# Tuning an antibody Fv against a Brachyspira PepSY-like protein

The starting design was an antibody Fv modelled against the strands and loops of a putative beta-lactamase-inhibitor-like PepSY-like domain-containing protein from Brachyspira. Every structure and effect on binding here was computed, not measured.

Target sequence: MDILSSNNLPQKARNFIETYFSNYYLFKVTFNSSYSAVFKGGSSINFNTKGEWTSIIGNGNEIPFNIVEKLAEDNLIEKEIIKTIKDKYTSFNIYRIIKRKNKYEIEINNNIIIIDIEGNILKIKNV

Starting design: VH: QVQLVQSGAEVKKPGASVKVSCKAFGYTFTDYLIHWVRQAPGQGLEWVGWIYPPLGATNYAQKFQGRVTMTRDTSISTAYMELSRLRSDDTAVYYCARLSNGDGDLDIWGQGTMVTVSS VL: DIQMTQSPSSVSASVGDRVTIACRASESGDIQVNWYQQRPGKAPQLLIYATDDLESGVPSRFSGSGSGTDFTLTINSLQPEDFATYYCQQFYDGRMTFGGGTKLEIK

Modelled complex:
């Protein structure tokens, strides 16, 4: 694991942080087969080698849903995911979002849901 | 036409070194990690390590630490693996493979390079 | 490093059979398992990624499942081209390991 300066993030990853996490203080960047941006307070974002986000991790903190909605508006997460969450849950807190090629793993309330890119819940498991 | 093309077979004596090349075609070489995986005759797959071409960062399986060196030349889209102080049990096919930008999977494999170590 | 224990080491089966191959991780964690097919004399080819997603061009008779430490590859209605060796693999914290392989033989 290498500790890097923020300059070593791909431009797409830097732009992502500036756009959606501008109120967060970037604490460090590390590289271990992928990039990890860690914020003060412990939240982090992982990016693949192209600078595309692959996970948003609250590390005990809630991920603000308005950020997730903005990602959906900008086609960085499928809108069907947002619709399914809103339809299924009247009240929720999201703590972790892991993006895979054709599905997401979302920690929501006391569960992890596995949901495909079409918005179908494939599995629900307890944290 | 995405592919990885490796250098030809090698025959070496114990104590020598070998350097295998892996040239990338049809994709942006600097966007992906290159892993090296070996397979002794009749045996399973064994991870050797990876290199990240833009930074030159590497990670090696503990078994190979101190004997393997991975390098690259981004100007010719080529990765290299050098294994030193060869032993007969290093006889294997050595593959390079590309790590996808997703789920830790190796989606493109080279054809393999047979390295034979015999006295 | 996370060790992957694959079973059985070999299996004999007939065309049309259903076969299940198991892979067990040495540690519980947030891992995904990938599966490869290797025909004799050829490089491995990716079949399944992220535990249960089929790679493009892979027939739907292949499926993957699992979570925690226990993962499976299932082949429904074996075809002659399916007689090969299969490997599970994980990549966690920058380190990769493979299962020992399962040779699927015709009988």
């Amino acid at each position: 694991m290498d500790i890097l300066s923020s300059n070593n993030l791909p431009q797409k990853a830097r732009n992502f942080i500036e756009t959606y996490f501008s109120n967060y203080y970037l604490f460090k960047v590390t590289f271990n087969s992928s990039y990890s941006a860690v914020f003060k307070g412990g939240s982090s974002i992982n990016f693949n080698t192209k600078g595309e986000w692959t996970s948003i991790i609250g590390n005990g903190n809630e991920i603000p849903f308005n950020i997730v909605e903005k990602l959906a508006e900008d086609n960085l997460i499928e809108k069907e995911i947002i619709k399914t969450i809103k339809d299924k849950y009247t009240s929720f807190n999201i703590y972790r979002i892991i993006k895979r090629k054709n599905k997401y793993e979302i920690e929501i309330n006391n569960n992890i849901i596995i949901i495909d890119i079409e918005g179908n819940i494939l599995k629900i498991k307890n944290v | 036409q995405v592919q990885l093309v490796q250098s030809g077979a090698e025959v070496k004596k114990p104590g020598a070194s070998v350097k295998v090349s892996c040239k990338a075609f049809g994709y942006t070489f600097t966007d992906y990690l290159i892993h090296w995986v070996r397979q002794a005759p009749g045996q399973g797959l064994e991870w050797v390590g990876w290199i990240y071409p833009p930074l030159g960062a590497t990670n090696y399986a503990q078994k190979f630490q101190g004997r393997v060196t991975m390098t690259r030349d981004t100007s010719i889209s080529t990765a290299y693996m050098e294994l030193s102080r060869l032993r007969s049990d290093d006889t294997a096919v050595y593959y390079c493979a590309r790590l996808s930008n997703g789920d830790g999977d190796l989606d493109i494999w080279g054809q393999g390079t047979m390295v034979t170590v015999s006295s | 490093d996370i060790q992957m224990t694959q079973s059985p080491s070999s299996v004999s089966a007939s065309v049309g059979d259903r076969v299940t191959i198991a892979c067990r991780a040495s540690e519980s964690g947030d891992i995904q398992v990938n599966w490869y097919q290797q025909r004799p004399g050829k490089a491995p080819q990716l079949l399944i990624y992220a535990t249960d997603d089929l790679e493009s061009g892979v027939p739907s008779r292949f499926s993957g499942s699992g979570s925690g430490t226990d993962f499976t590859l299932t082949i429904n209605s074996l075809q002659p081209e399916d007689f090969a060796t299969y490997y599970c693999q994980q990549f966690y914290d920058g380190r990769m390991t493979f299962g020992g392989g399962t040779k699927l033989e015709i009988k």

Heavy- and light-chain residues carry the prefixes H: and L:, and target residues carry none. Numbering is sequential along each chain.

In CDR-H2, H:W50, H:Y52 and H:A57 gathered around F31, with H:Y52 also hydrogen-bonding to Y35. CDR-H1 and CDR-H3 met the loop from N48 to K50, while CDR-L3 lay against N32 and S33. Salt bridges joined H:D103 to R100, and L:D52 and L:D53 to K103. This was the first baseline, meaning the best design so far, on which new changes were made.

## Design 1: H:Y52V and L:D93L

With H:Y52V and L:D93L introduced, predicted binding weakened sharply. The tyrosine had rested against F31, Y35 and T49, and the CDR-L3 aspartate had hydrogen-bonded to N32. Valine has less reach, and leucine's side chain cannot hydrogen-bond. Either loss could matter, but the model found no reliable placement for this design.

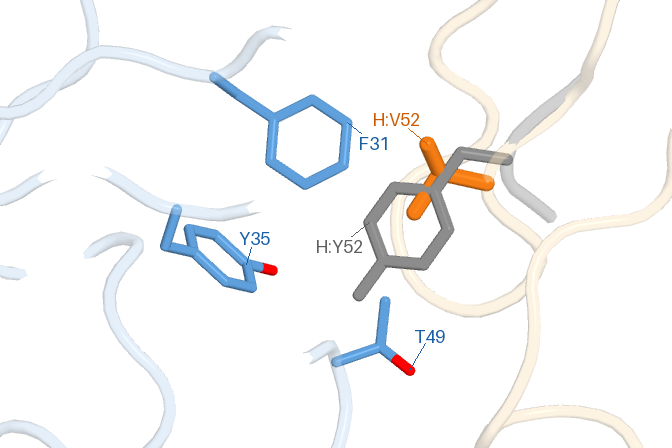
H:Y52V, with the old side chain gray, the new one orange, and target residues F31, Y35 and T49 blue. Dashes in these pictures mark polar contacts in a single prediction; a bond that most other predictions lack is treated as absent in the text.

## Design 2: H:Y32R and H:N101P

For the H:Y32R and H:N101P variant, modelled binding strength shrank. In CDR-H1, arginine lost the tyrosine's packing and hydrogen bond with K50, perhaps repelled by the like charge. In CDR-H3, asparagine had hydrogen-bonded to N48 and T49, whereas proline, which cannot donate a hydrogen bond, only grazed N48.

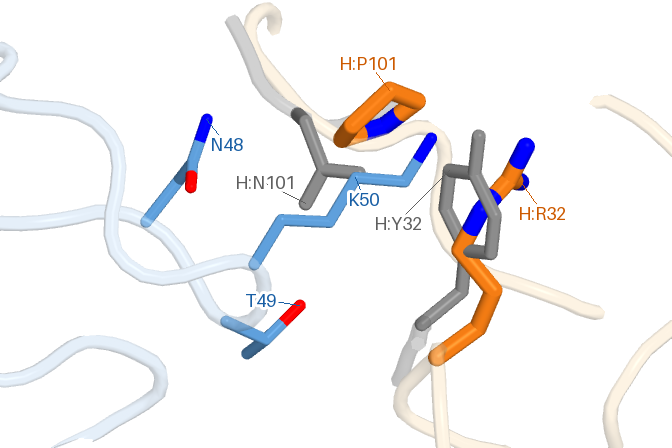
H:N101P and H:Y32R with target residues N48, T49 and K50.

## Design 3: H:L33Q and H:L55M

Against the baseline, the H:L33Q and H:L55M design lost heavily on predicted affinity. H:L33 in CDR-H1 had leaned on S33, while H:L55 in CDR-H2 had brushed L4, F31 and Y35. Burying a polar glutamine may have been costly, but without a trustworthy pose, the contacts could not show which change hurt.

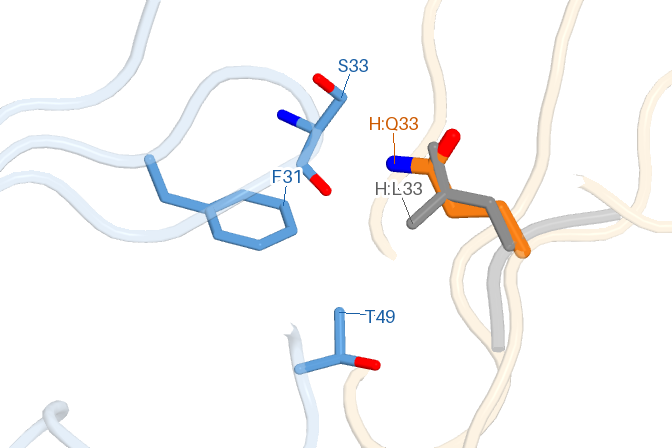
H:L33Q with target residues F31, S33 and T49.

## Design 4: H:L33D and L:D53Y

The computed effect of H:L33D with L:D53Y was strongly negative for binding. One change put a charge where leucine had met S33, and the other removed a CDR-L2 carboxylate that had paired with K103. Both were plausible costs, although the binder's position was too uncertain to check.

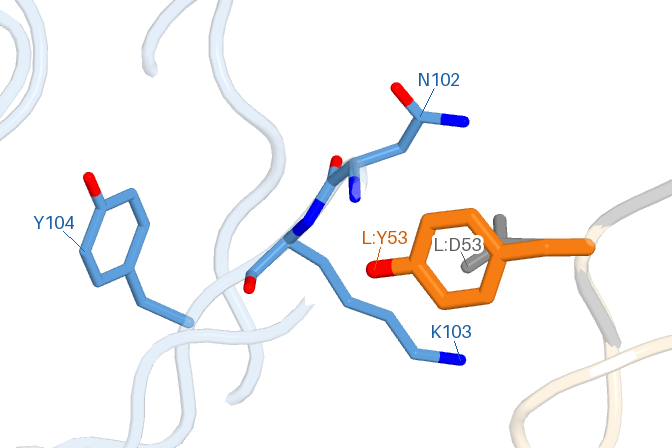
L:D53Y laid onto the earlier design's pose, with target residues N102, K103 and Y104.

## Design 5: H:Y52N and L:D30N

When H:Y52N and L:D30N were introduced, predicted binding weakened. H:N52 still met F31 and hydrogen-bonded to Y35, but no longer reached T49, which also lost its hydrogen bonds to H:D31 and H:N101. In CDR-L1, L:D30N removed a negative charge close to E105. Apparently neither that relief nor new packing by H:P54 and H:L55 could compensate.

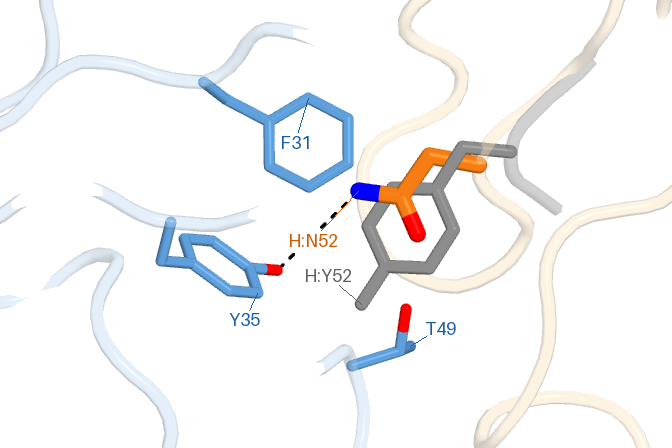
H:Y52N with target residues F31, Y35 and T49.

## Design 6: H:Y52R, H:D103E and L:D52S

For the variant carrying H:Y52R, H:D103E and L:D52S, computed binding strength fell steeply. Arginine brought a charge to the site beside F31 and Y35, glutamate lengthened the CDR-H3 partner of R100, and serine could not keep the salt bridge to K103. No dependable pose emerged to help separate these effects.

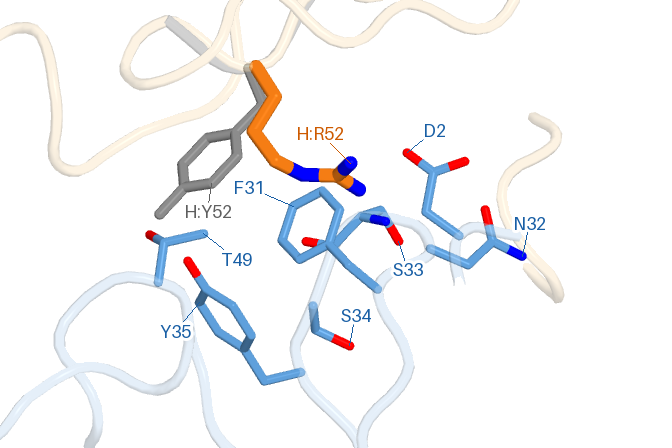
H:Y52R laid onto the earlier design's pose, with target residues including F31, Y35 and T49.

## Design 7: H:Y52F

Against the baseline, H:Y52F won on predicted affinity. Phenylalanine kept the packing against F31, Y35 and T49 while giving up the hydrogen bond to Y35. This isolated change suggested that the ring was what counted, and that the hydroxyl's bond did not repay the cost of shedding water. The design became the baseline.

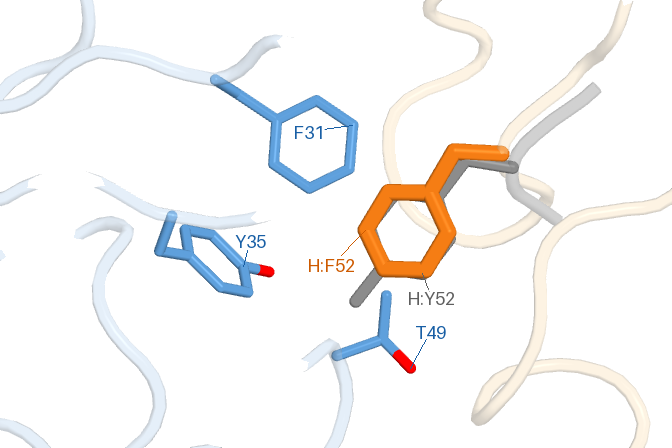
H:Y52F with target residues F31, Y35 and T49.

## Design 8: H:A57L and L:E55Q

The computed outcome of H:A57L with L:E55Q was positive for binding. Alanine had touched only F31, whereas the longer leucine reached D2 as well, although H:L55 lost its contact with F31. Position L:55 in CDR-L2 made no lasting contact before or after. Better coverage of the target's strands was the likelier explanation, but neither change was tested alone. Both were carried forward.

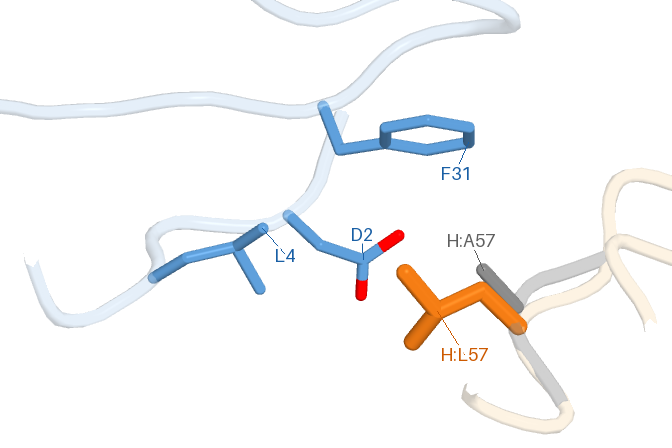
H:A57L with target residues D2, L4 and F31.

## Design 9: H:Y32H and H:D103K

Introducing H:Y32H and H:D103K weakened modelled binding. Histidine lost the tyrosine's by now faint contact with T49 and K50. Lysine broke the salt bridge to R100, and the bonds from H:S100 and H:D105 to K101 and from H:N101 to T49 also disappeared. A positive charge facing this basic loop may have unsettled CDR-H3.

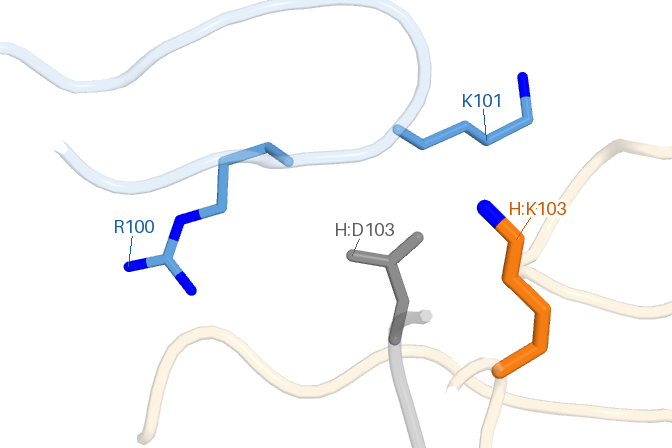
H:D103K with target residues R100 and K101.

## Design 10: H:P54K and H:D103E

For the H:P54K and H:D103E variant, predicted binding strength grew. Glutamate traded the R100 salt bridge for packing against R100 and a hydrogen bond to the K101 backbone, perhaps through its longer reach. In CDR-H2, lysine skimmed Y35 and T49, where proline had made no stable contact. Hydrogen bonds from H:S100 to K101 and L:A50 to K103 were lost, so the contacts only partly explained the gain. Both changes were kept, which suggested that glutamate had not been the main problem in design 6.

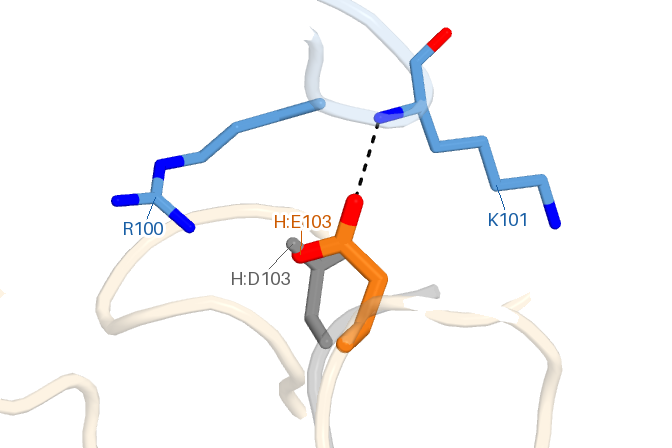
H:D103E with target residues R100 and K101.

## Design 11: H:W50H, H:F52M and L:D53T

Against the baseline, the combination of H:W50H, H:F52M and L:D53T lost by a wide margin on computed affinity. Histidine exchanged tryptophan's packing against F31 and S33 for a hydrogen bond to the N32 backbone. Methionine kept F31 and Y35 but lost T49. Threonine gained a hydrogen bond to K103, where aspartate in this baseline had only grazed N102. The new polar contacts seemed poor substitutes for broad aromatic surfaces.

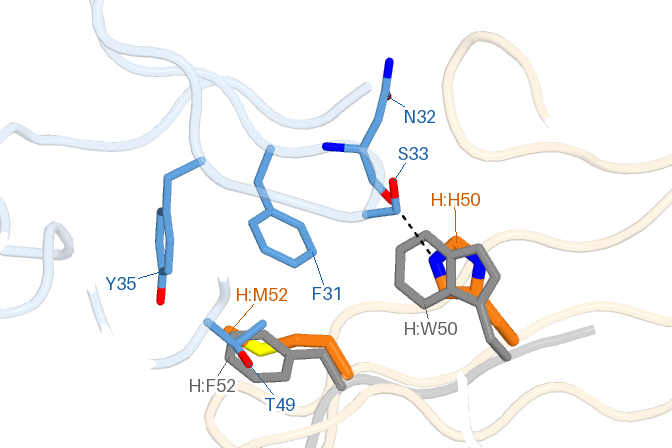
H:F52M and H:W50H with target residues F31, N32, S33, Y35 and T49.

## Design 12: H:D31N, H:F52I and H:L55Y

The computed result for H:D31N, H:F52I and H:L55Y was strongly negative for binding. Asparagine removed a negative charge beside K50, isoleucine removed the ring lying against F31, Y35 and T49, and tyrosine added bulk near L4 and N8. The complex could not be modelled reliably, so the cause remained uncertain.

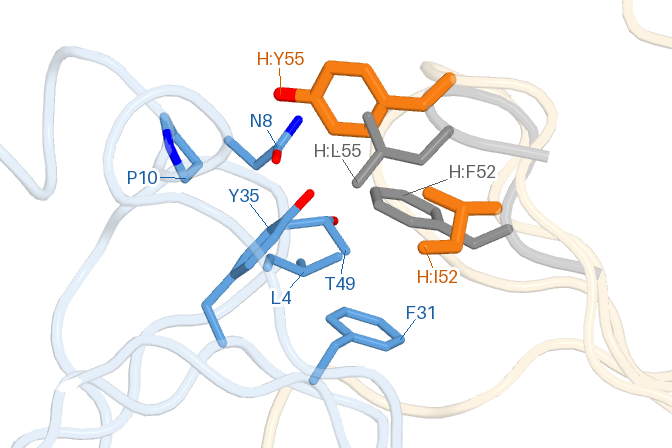
H:L55Y and H:F52I with target residues including L4, N8, F31 and Y35.

## Design 13: H:L99D, H:N101G and L:R95T

With H:L99D, H:N101G and L:R95T introduced, predicted binding improved. Glycine replaced asparagine's contacts along N48 to K50 with a backbone-to-backbone hydrogen bond to T49. H:L33 gained packing against F31 and T49, and H:L55 against L4, although H:E103 lost its bond to K101. Removing the side chain may have let the heavy chain settle closer. Positions H:99 in CDR-H3 and L:95 in CDR-L3 had no persistent target contact before or after, but could have contributed indirectly. All three changes entered the baseline.

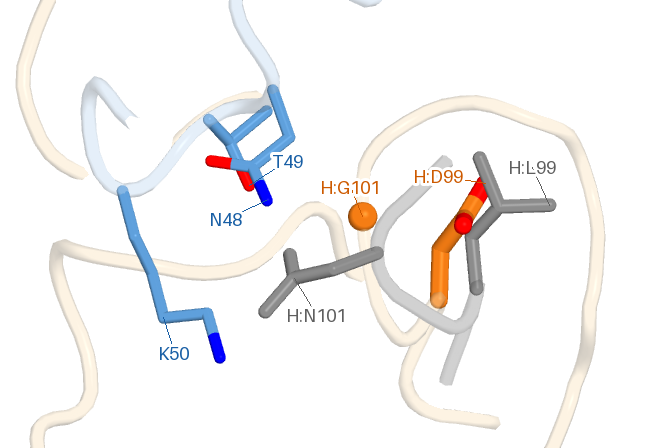
H:N101G and H:L99D with target residues N48, T49 and K50.

## Design 14: H:L57G and H:G101S

For the H:L57G and H:G101S variant, expected binding strength shrank. Glycine at H:57 lost F31 and scarcely reached D2, while serine at H:101 lost the backbone bond to T49. L:Q32 gained contact with R100, apparently too little to compensate. The result fitted a preference for bulk at H:57 and none at H:101, and the baseline stayed unchanged.

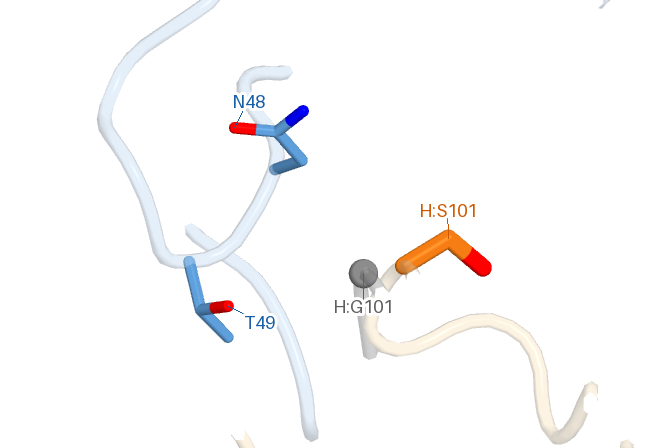
H:G101S with target residues N48 and T49.

## The final design

Design 13 was the best overall, with a confidently modelled interface and far better predicted binding than the start. It carried H:Y52F, H:P54K, H:A57L, H:L99D, H:N101G, H:D103E, L:E55Q and L:R95T.

Final sequence: VH: QVQLVQSGAEVKKPGASVKVSCKAFGYTFTDYLIHWVRQAPGQGLEWVGWIFPKLGLTNYAQKFQGRVTMTRDTSISTAYMELSRLRSDDTAVYYCARDSGGEGDLDIWGQGTMVTVSS VL: DIQMTQSPSSVSASVGDRVTIACRASESGDIQVNWYQQRPGKAPQLLIYATDDLQSGVPSRFSGSGSGTDFTLTINSLQPEDFATYYCQQFYDGTMTFGGGTKLEIK

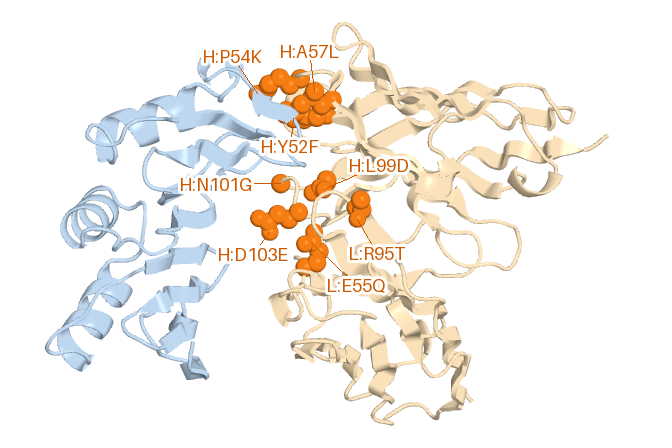
The final complex, with the target pale blue, the binder pale orange, and side chains that differ from the start as orange spheres.

## What this target wants from a binder

The predictions favored a nonpolar cover over F31, S33, Y35 and T49, built from H:W50, H:F52, H:L33 and H:L57, with H:L55 reaching L4. Phenylalanine over tyrosine at H:52 was the only preference tested alone, so the others were inferred from combined changes and contacts.

Around that core, they favored glycine at H:101 for backbone pairing with T49, H:D31 and H:Y32 against K50, L:F91 against S33, and L:D93 hydrogen-bonding to N32. Acidic side chains at H:103, L:52 and L:53 suited the basic stretch from R100 to K103.

The predictions disfavored designs that removed the ring at H:52, shrank H:W50, made H:33 polar, put proline or serine at H:101, or placed a positive charge at H:103. They gave no support to trading aromatic packing for hydrogen bonds.